# Side-chain swaps in a nanobody against a YlxR family protein

The target, a YlxR family protein from an Oscillospiraceae bacterium: MKPQRMCVVCREMKEKDQLVRVVKTKESVAIDPTLRASGRGAYVCKSAECIKNAQKRGALERSFSMKISPEIYSALEAMVSDAE

The starting nanobody: QVQLQESGGGLVQAGGSLRLSCAASGGTSSILWIAWFRQAPGKAREFAAGILWVGDITDYEDSVKGRFTISRDNAKNTMYLQMNSLKPEDTAVYYCAASTMYDLRIRRRTDFYDYWGKGTQVTVSS

In silico complex, binder last:
């Protein structure tokens, strides 16, 4: 079985290929879909609904206890829109 | 393993235009951010322009804004740099570079990038 992670928005457990990782490092916040970076990760479904709700509800802001640039949310939306 | 191949460099008069291409192959689905760097003689390799691989977010170094346009063609796995109003100061080896991550604070640093092409020479004569 492939490992699962919980989406911080919908709180459903999903396989990693259904999720995108956002990571807080010492230097910044990054989108890290290949799981390369060290740091605290939060996972969001590869779905426009979950990404929009993440921004609306401040899910990444709560996960990381910091402000999150709107550009991060825009990049997440772009990844999902092209894949669809 | 991602491979990057630049083309389109050459000699051009000041005020002229060139279009560079960067063809990506191998595991291109792992690319998230892709960029052009340039290295003038005797200088460090410096960021010129970057673009989200599957989106429209772009970043331009100030000295090229309004003159250079970065773009991509998803069907061909190719990134382009349209360079207009070229100046002798634009003379450099231009490198294609790609990262598996997106990070708005460090995307201009060379150590952010996982893959590099071999470079293509652009020479702008006065």
């Amino acid at each position: 079985m492939k490992p699962q992670r919980m989406c911080v928005v919908c709180r459903e457990m999903k396989e990693k290929d259904q999720l995108v990782r956002v990571v807080k490092t010492k230097e910044s916040v990054a989108i890290d879909p290949t799981l390369r970076a060290s740091g605290r990760g939060a996972y969001v479904c590869k779905s426009a609904e979950c990404i929009k709700n993440a921004q609306k509800r401040g899910a990444l802001e709560r996960s990381f206890s910091m402000k999150i640039s709107p550009e991060i949310y825009s990049a997440l939306e772009a990844m999902v829109s092209d894949a669809e | 393993q991602v491979q990057l191949q630049e083309s389109g460099g050459g000699l051009v008069q000041a005020g002229g235009s060139l279009r560079l291409s960067c063809a990506a192959s191998g595991g291109t689905s792992s690319i998230l951010w892709i960029a052009w760097f340039r290295q003038a003689p005797g200088k460090a390799r410096e960021f010129a322009a970057g673009i989200l691989w599957v989106g429209d977010i772009t970043d331009y170094e100030d000295s090229v804004k309004g003159r250079f346009t970065i773009s991509r063609d998803n069907a061909k796995n190719t990134m382009y740099l349209q360079m207009n109003s070229l100046k002798p100061e634009d003379t450099a080896v231009y490198y294609c570079a790609a990262s598996t991550m997106y990070d708005l604070r460090i995307r201009r640093r060379t150590d952010f990038y996982d893959y590099w092409g071999k470079g293509t020479q652009v020479t702008v004569s006065s």

Residues are numbered sequentially along each chain, without an antibody numbering scheme. All complexes described here were computer models, and all binding outcomes were predictions drawn from them rather than measurements.

The site on the target included a strand from Val29 to Asp32, the loops flanking it, and a helical face bearing Glu71, Ile72, Ala75 and Met79. The nanobody's CDR3 loop reached both strand and helix, while CDR1 and CDR2 contributed mostly nonpolar contacts. Each variant carried one swap, made in the running best and compared with it.

## Leu104→Pro

The takeaway for Leu104→Pro was that predicted binding held steady. In CDR3, proline rested against the target's Glu71 and Ile72 just as leucine had, although the binder's Ile57 and Tyr102 lost touch with Glu71. Leucine's longer side chain apparently offered little advantage. The starting design remained the running best.

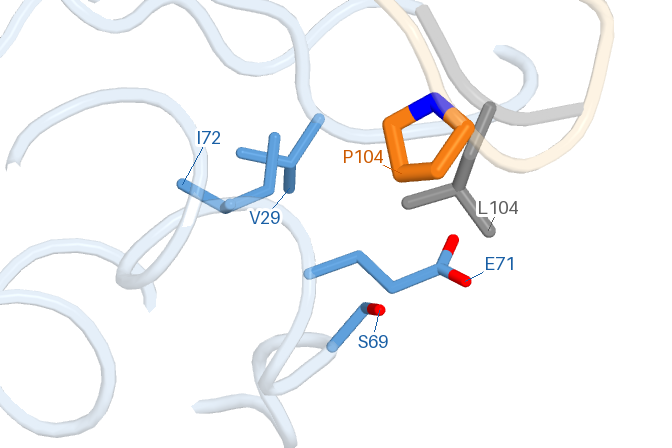
Leu104→Pro is shown near target Glu71 and Ile72, with the old side chain gray, the new one orange and target residues blue. The close-ups each come from a single predicted structure, whose polar contacts are dashed; some don't hold up in repeat predictions, and the text doesn't count them.

## Leu104→Asp

Set against the running best, the Leu104→Asp variant was predicted to bind better. Aspartate gave up leucine's contact with the target's Ile72 but formed a hydrogen bond to Ser69. That polar interaction may have outweighed the cost of bringing a negative charge close to the target's Glu71. The swap was carried forward.

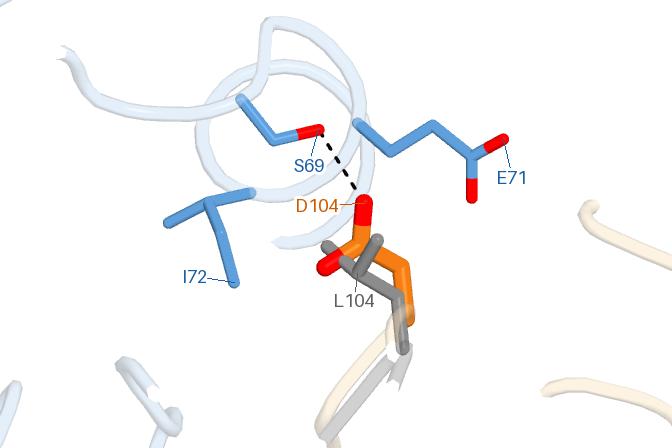
Leu104→Asp is shown with target Ser69, Glu71 and Ile72.

## Leu32→Asp

Per the model, Leu32→Asp probably lowered affinity sharply. The CDR1 leucine had nestled against the target's Ile31, Pro33 and Met79, and with aspartate no reliable binding arrangement emerged. A carboxylate is costly to strip of water, and this nonpolar patch likely offered nothing in return. Leu32 stayed.

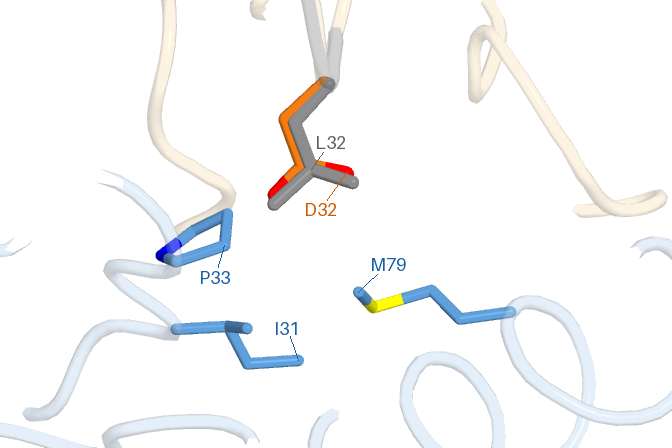
Leu32→Asp is overlaid on the earlier design's pose beside target Ile31, Pro33 and Met79.

## Thr100→Pro

With Thr100→Pro, predicted binding was essentially unchanged. The CDR3 threonine had only grazed the target's Ile31, Pro33, Thr34 and Arg36, whereas proline settled against Thr34. The firmer contact brought no clear benefit, and the swap was not adopted.

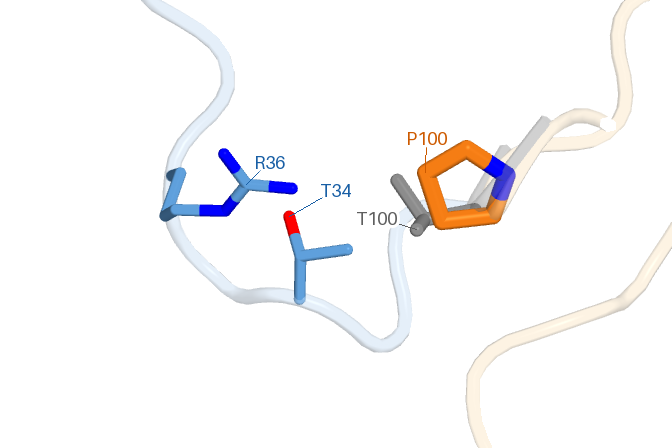
Thr100→Pro is shown with target Thr34 and Arg36.

## Tyr102→Phe

The Tyr102→Phe variant surpassed the running best in predicted binding. This CDR3 residue bridged strand and helix, making a backbone hydrogen bond with the target's Ile31 while its ring lay against Ile31, Ile72 and Ala75. Phenylalanine kept all of this and exchanged tyrosine's hydrogen bond to Glu71 for simple packing.

The binder's Asp104 also moved away from Glu71, so relief of charge repulsion may have contributed. Phe102 joined Asp104 in the running best.

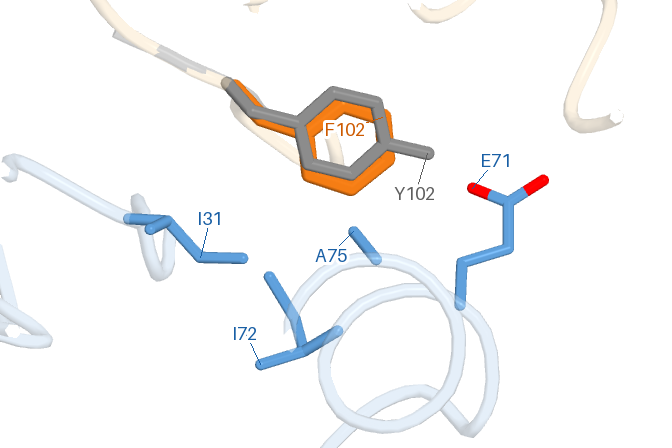
Tyr102→Phe is shown with target Ile31, Glu71, Ile72 and Ala75.

## Met101→Arg

The model indicated that Met101→Arg probably reduced affinity. The CDR3 methionine had touched the target's Asp32 and Ala37. Arginine kept only the Asp32 contact and formed no salt bridge, despite the opposite charges. An uncharged chain seemed to fit better, and Met101 was retained.

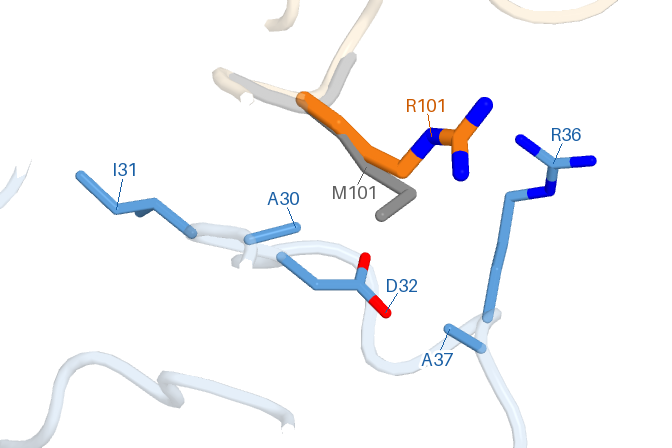
Met101→Arg is shown along target Ala30 to Asp32, with Arg36 and Ala37.

## Met101→Glu

The upshot of Met101→Glu was a severe deterioration in predicted binding, with no dependable placement of the nanobody. Glutamate would have put a negative charge beside the target's Asp32, which may explain why it fared even worse than arginine. Methionine again stayed.

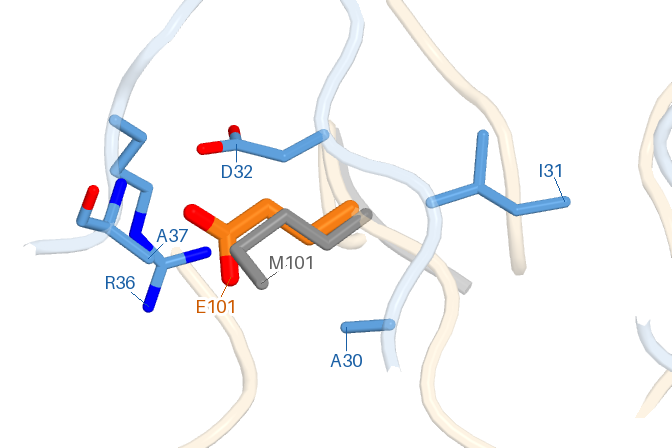
Met101→Glu is overlaid on the earlier design's pose near target Asp32, Arg36 and Ala37.

## Asp103→Leu

Compared with the running best, Asp103→Leu gave inferior predicted binding. The CDR3 aspartate had hydrogen-bonded to the target's Ser28 and touched Ala30. Leucine reached both residues but could not make that bond, and the binder's Met101 lost contact with Ala37. New contacts farther along CDR3 apparently did not compensate, so Asp103 was kept.

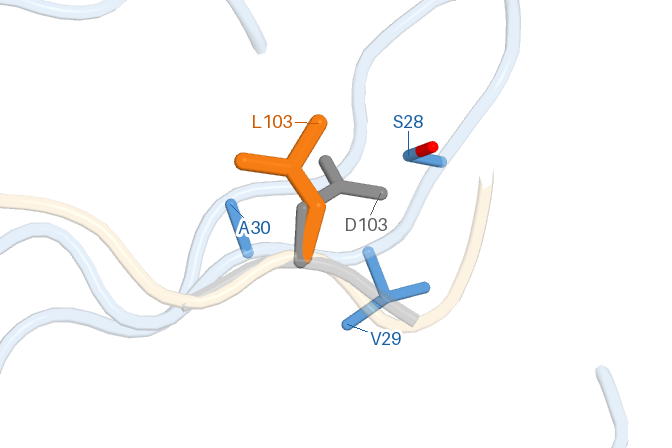
Asp103→Leu is shown with target Ser28, Val29 and Ala30.

## Leu52→Ser

According to the model, Leu52→Ser probably weakened affinity greatly. The CDR2 leucine had leaned on Ala75 in the target's helix, and the serine variant could not be positioned with any certainty. A small polar side chain presumably left that nonpolar surface uncovered. The swap was dropped.

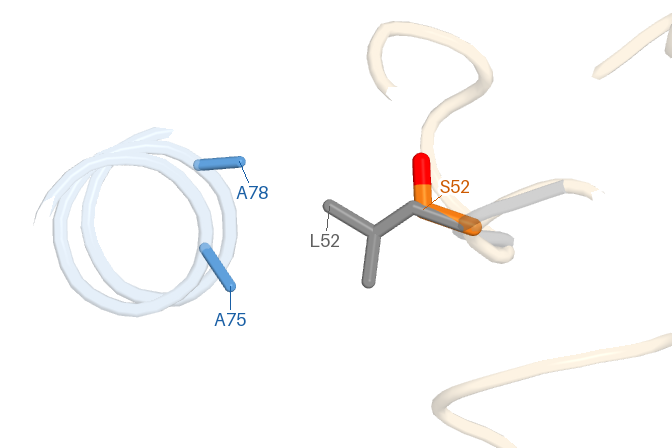
Leu52→Ser is overlaid on the earlier design's pose beside target Ala75 and Ala78.

## Phe102→Leu

For Phe102→Leu, the result was a steep fall in predicted binding. Phenylalanine had spanned the target's Ile31, Glu71, Ile72 and Ala75, while leucine yielded no trustworthy complex. Both are hydrophobic, which suggested that the ring's size and flat shape mattered. Phe102 was retained.

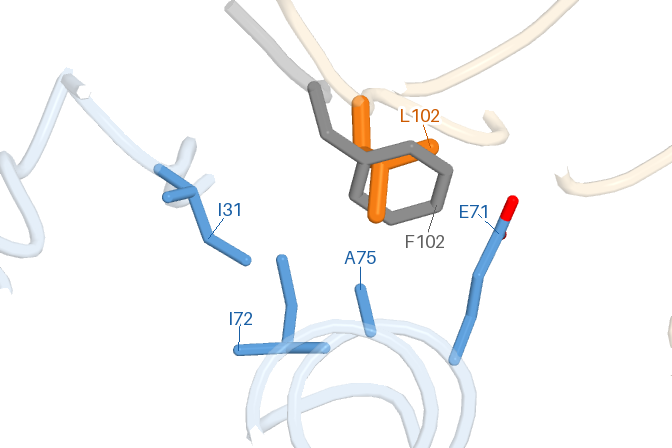
Phe102→Leu is shown with target Ile31, Glu71, Ile72 and Ala75.

## Thr100→Pro in the Phe102 background

Set against a running best that now carried Phe102, the Thr100→Pro variant was superior in predicted binding. Proline again replaced threonine's glancing contacts with packing against the target's Thr34. This time the binder's Asp104 also shifted from Ser69 toward Val29 on the target's strand.

Proline restricts the backbone and may have steadied a favorable CDR3 shape. Because the same swap had been neutral alongside Tyr102, its value appeared to depend on its neighbors. Pro100 was carried forward.

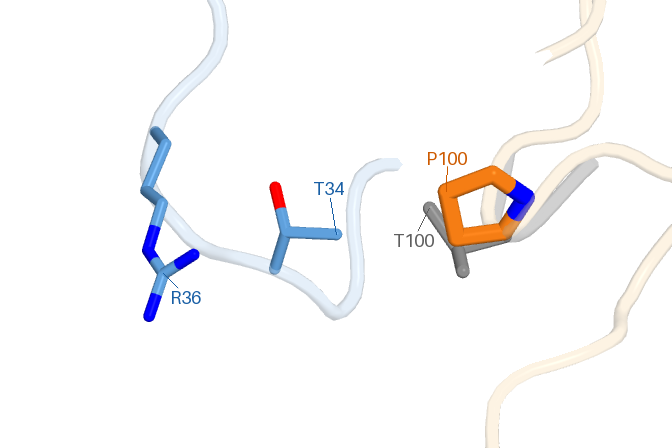
Thr100→Pro is shown in the Phe102 background with target Thr34 and Arg36.

## Phe102→Val

In the model, Phe102→Val probably cost a great deal of affinity. Valine preserved the backbone hydrogen bond and packing with the target's Ile31 but did not reach Glu71, Ile72 or Ala75. The binder's Asp104 also lost its hydrogen bonds to Val29 and returned to the vicinity of Glu71. As with leucine, a smaller side chain seemed unable to link strand and helix, and phenylalanine stayed.

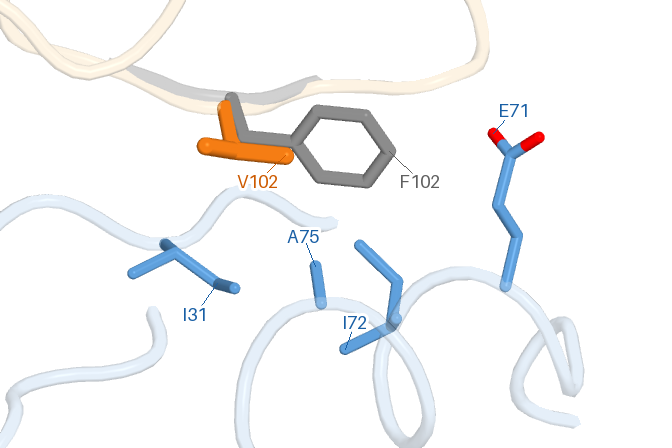
Phe102→Val is shown with target Ile31, Glu71, Ile72 and Ala75.

## Asp103→Glu

The takeaway for Asp103→Glu was that predicted binding declined. Glutamate kept the charge, the hydrogen bond to the target's Ser28 and the contact with Ala30, so the contacts did not explain the loss. Its extra length and flexibility may have been a liability. The swap was set aside.

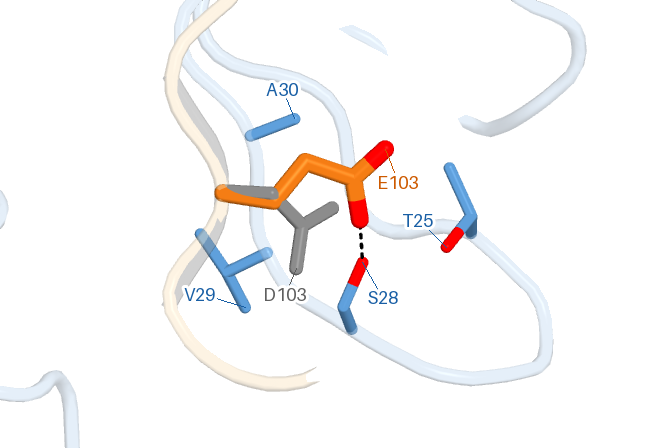
Asp103→Glu is shown with target Thr25, Ser28, Val29 and Ala30.

## Asp104→Leu

The Asp104→Leu variant fell short of the running best in predicted binding. By this stage Asp104 was hydrogen-bonded to the backbone of the target's Val29 through both its own backbone and its side chain. Leucine kept the backbone pairing and touched Ser69 and Ile72, but had no polar group to supply the side-chain bond. That loss was the likely cost, and aspartate remained.

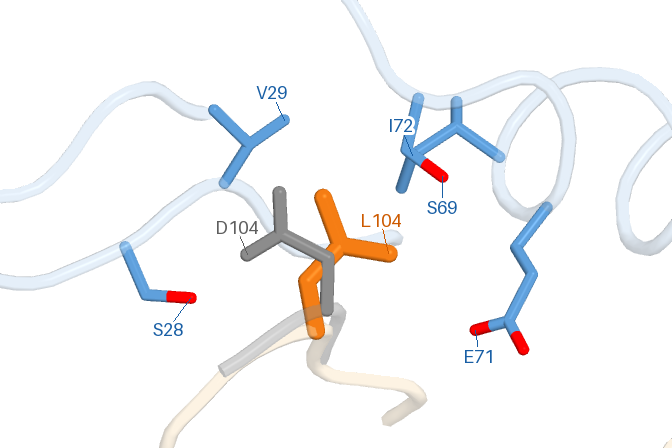
Asp104→Leu is shown with target Ser28, Val29, Ser69, Glu71 and Ile72.

## Leu52→Val

Per the model, Leu52→Val probably lowered affinity. The shorter valine lost leucine's hold on the target's Ala75 and found no lasting partner. Nearby CDR2 contacts shifted, and the binder's Asp104 lost its backbone pairing with Val29. The penalty was milder than with serine, suggesting that both nonpolar character and reach counted. Leu52 was kept.

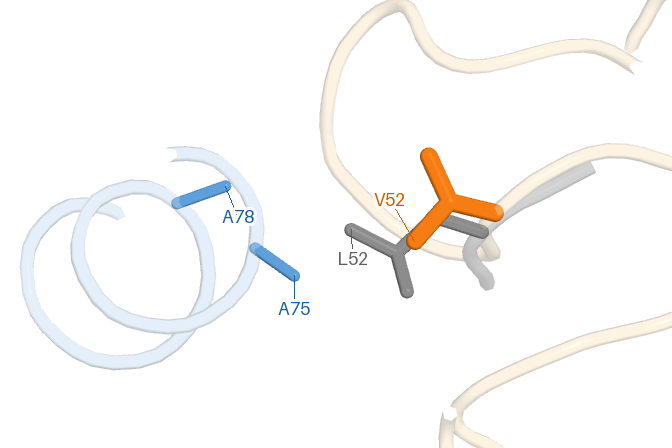
Leu52→Val is shown with target Ala75 and Ala78.

## Asp103→Tyr

With Asp103→Tyr, predicted binding deteriorated. Tyrosine touched the target's Ala30 but did not reproduce aspartate's hydrogen bond to Ser28. The binder's Asp104 bonded to Ser28 instead, while Arg105 lost its packing there. The bulky ring seemed to rearrange the loop without benefit, and it was not adopted.

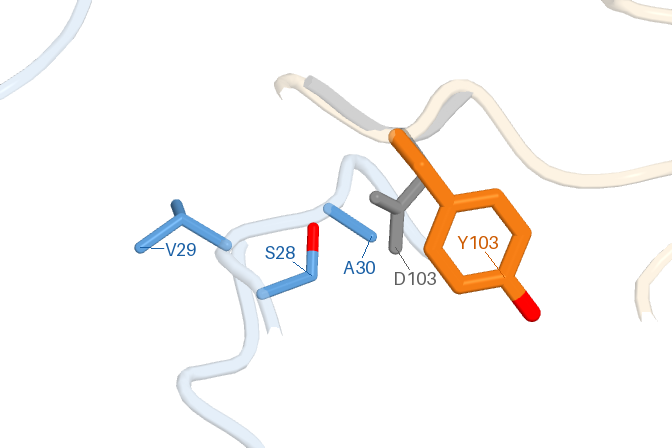
Asp103→Tyr is shown with target Ser28, Val29 and Ala30.

## Pro100→Phe

Against the running best, the Pro100→Phe variant was predicted to bind less well. Both residues lay against the target's Thr34, so the contacts offered no explanation. The result was consistent with proline acting through backbone shape, and Pro100 stayed.

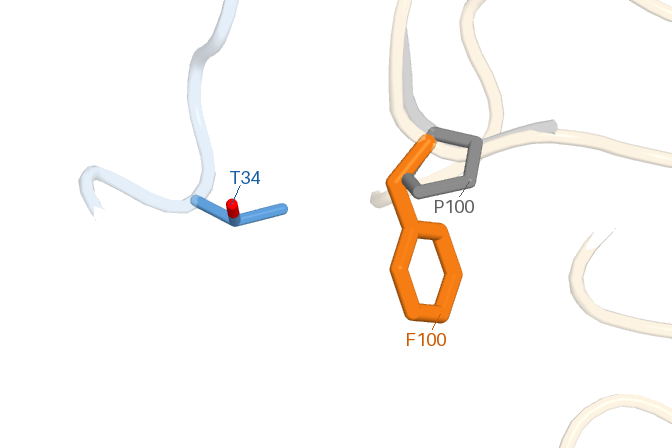
Pro100→Phe is shown with target Thr34.

## Asp103→Trp

The model suggested that Asp103→Trp probably diminished affinity. Tryptophan spread across the target's Thr25, Ser28 and Ala30 but gave up aspartate's hydrogen bond, and neighboring CDR3 residues regrouped around Ser28. Broader coverage was apparently no substitute for a short polar side chain, so Asp103 remained.

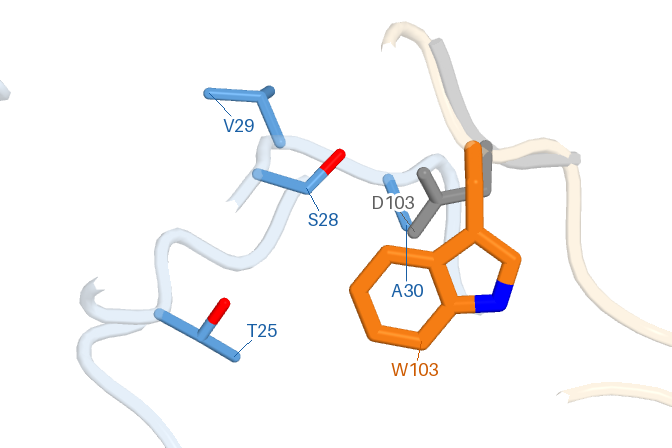
Asp103→Trp is shown with target Thr25, Ser28, Val29 and Ala30.

## Arg107→Lys

The upshot of Arg107→Lys was a large drop in predicted binding. The CDR3 arginine had formed a salt bridge with the target's Glu71, which lysine merely brushed. The binder's Asp104 also left Val29 and moved close to the like-charged Glu71. Positive charge alone was not enough, perhaps because arginine's longer reach and broad guanidinium group helped organize the loop. Arg107 was retained.

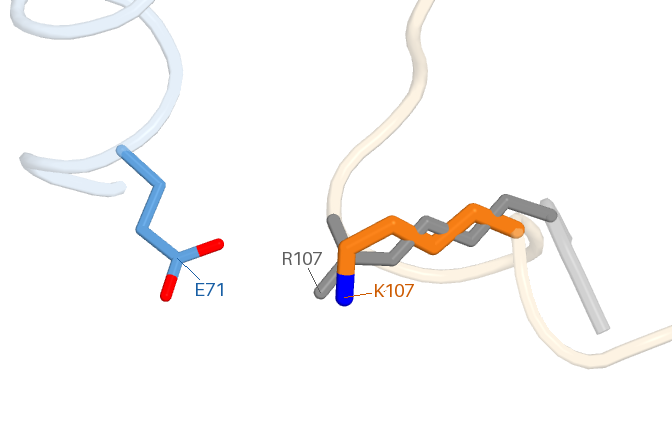
Arg107→Lys is shown with target Glu71.

## The overall best design

The best design was Thr100→Pro/Tyr102→Phe/Leu104→Asp, with all its swaps in CDR3. It was predicted to bind far better than the starting nanobody, and its interface was modeled with confidence.

Its sequence: QVQLQESGGGLVQAGGSLRLSCAASGGTSSILWIAWFRQAPGKAREFAAGILWVGDITDYEDSVKGRFTISRDNAKNTMYLQMNSLKPEDTAVYYCAASPMFDDRIRRRTDFYDYWGKGTQVTVSS

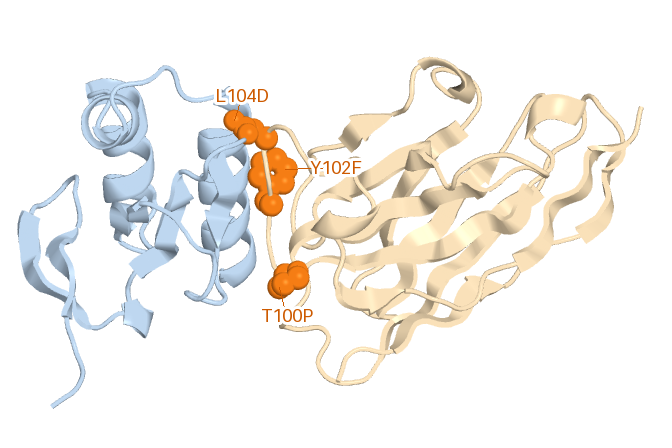
The whole final complex is shown with the target pale blue, the binder pale orange and the side chains that differ from the start as orange spheres.

## What this target wants from a binder

The predictions favored a nonpolar center, with an aromatic ring, preferably phenylalanine, at binder position 102 linking the target's Ile31 to its helix. Around it they favored leucine at position 32 against the target's Ile31, Pro33 and Met79, leucine at 52 against Ala75, and uncharged methionine at 101 beside Asp32 and Ala37.

At the polar edge, they favored aspartate at binder position 103 for the target's Ser28, aspartate at 104 for the backbone of Val29, and arginine at 107 for Glu71. Proline was preferred at 100 once Phe102 was present.

The changes to avoid, according to the predictions, were smaller side chains at 52 or 102, an acid at 32, either charge at 101, larger residues at 103 and lysine at 107. Even conservative swaps lowered predicted binding at several of these positions, suggesting that this target required the right length and shape as well as the right chemistry.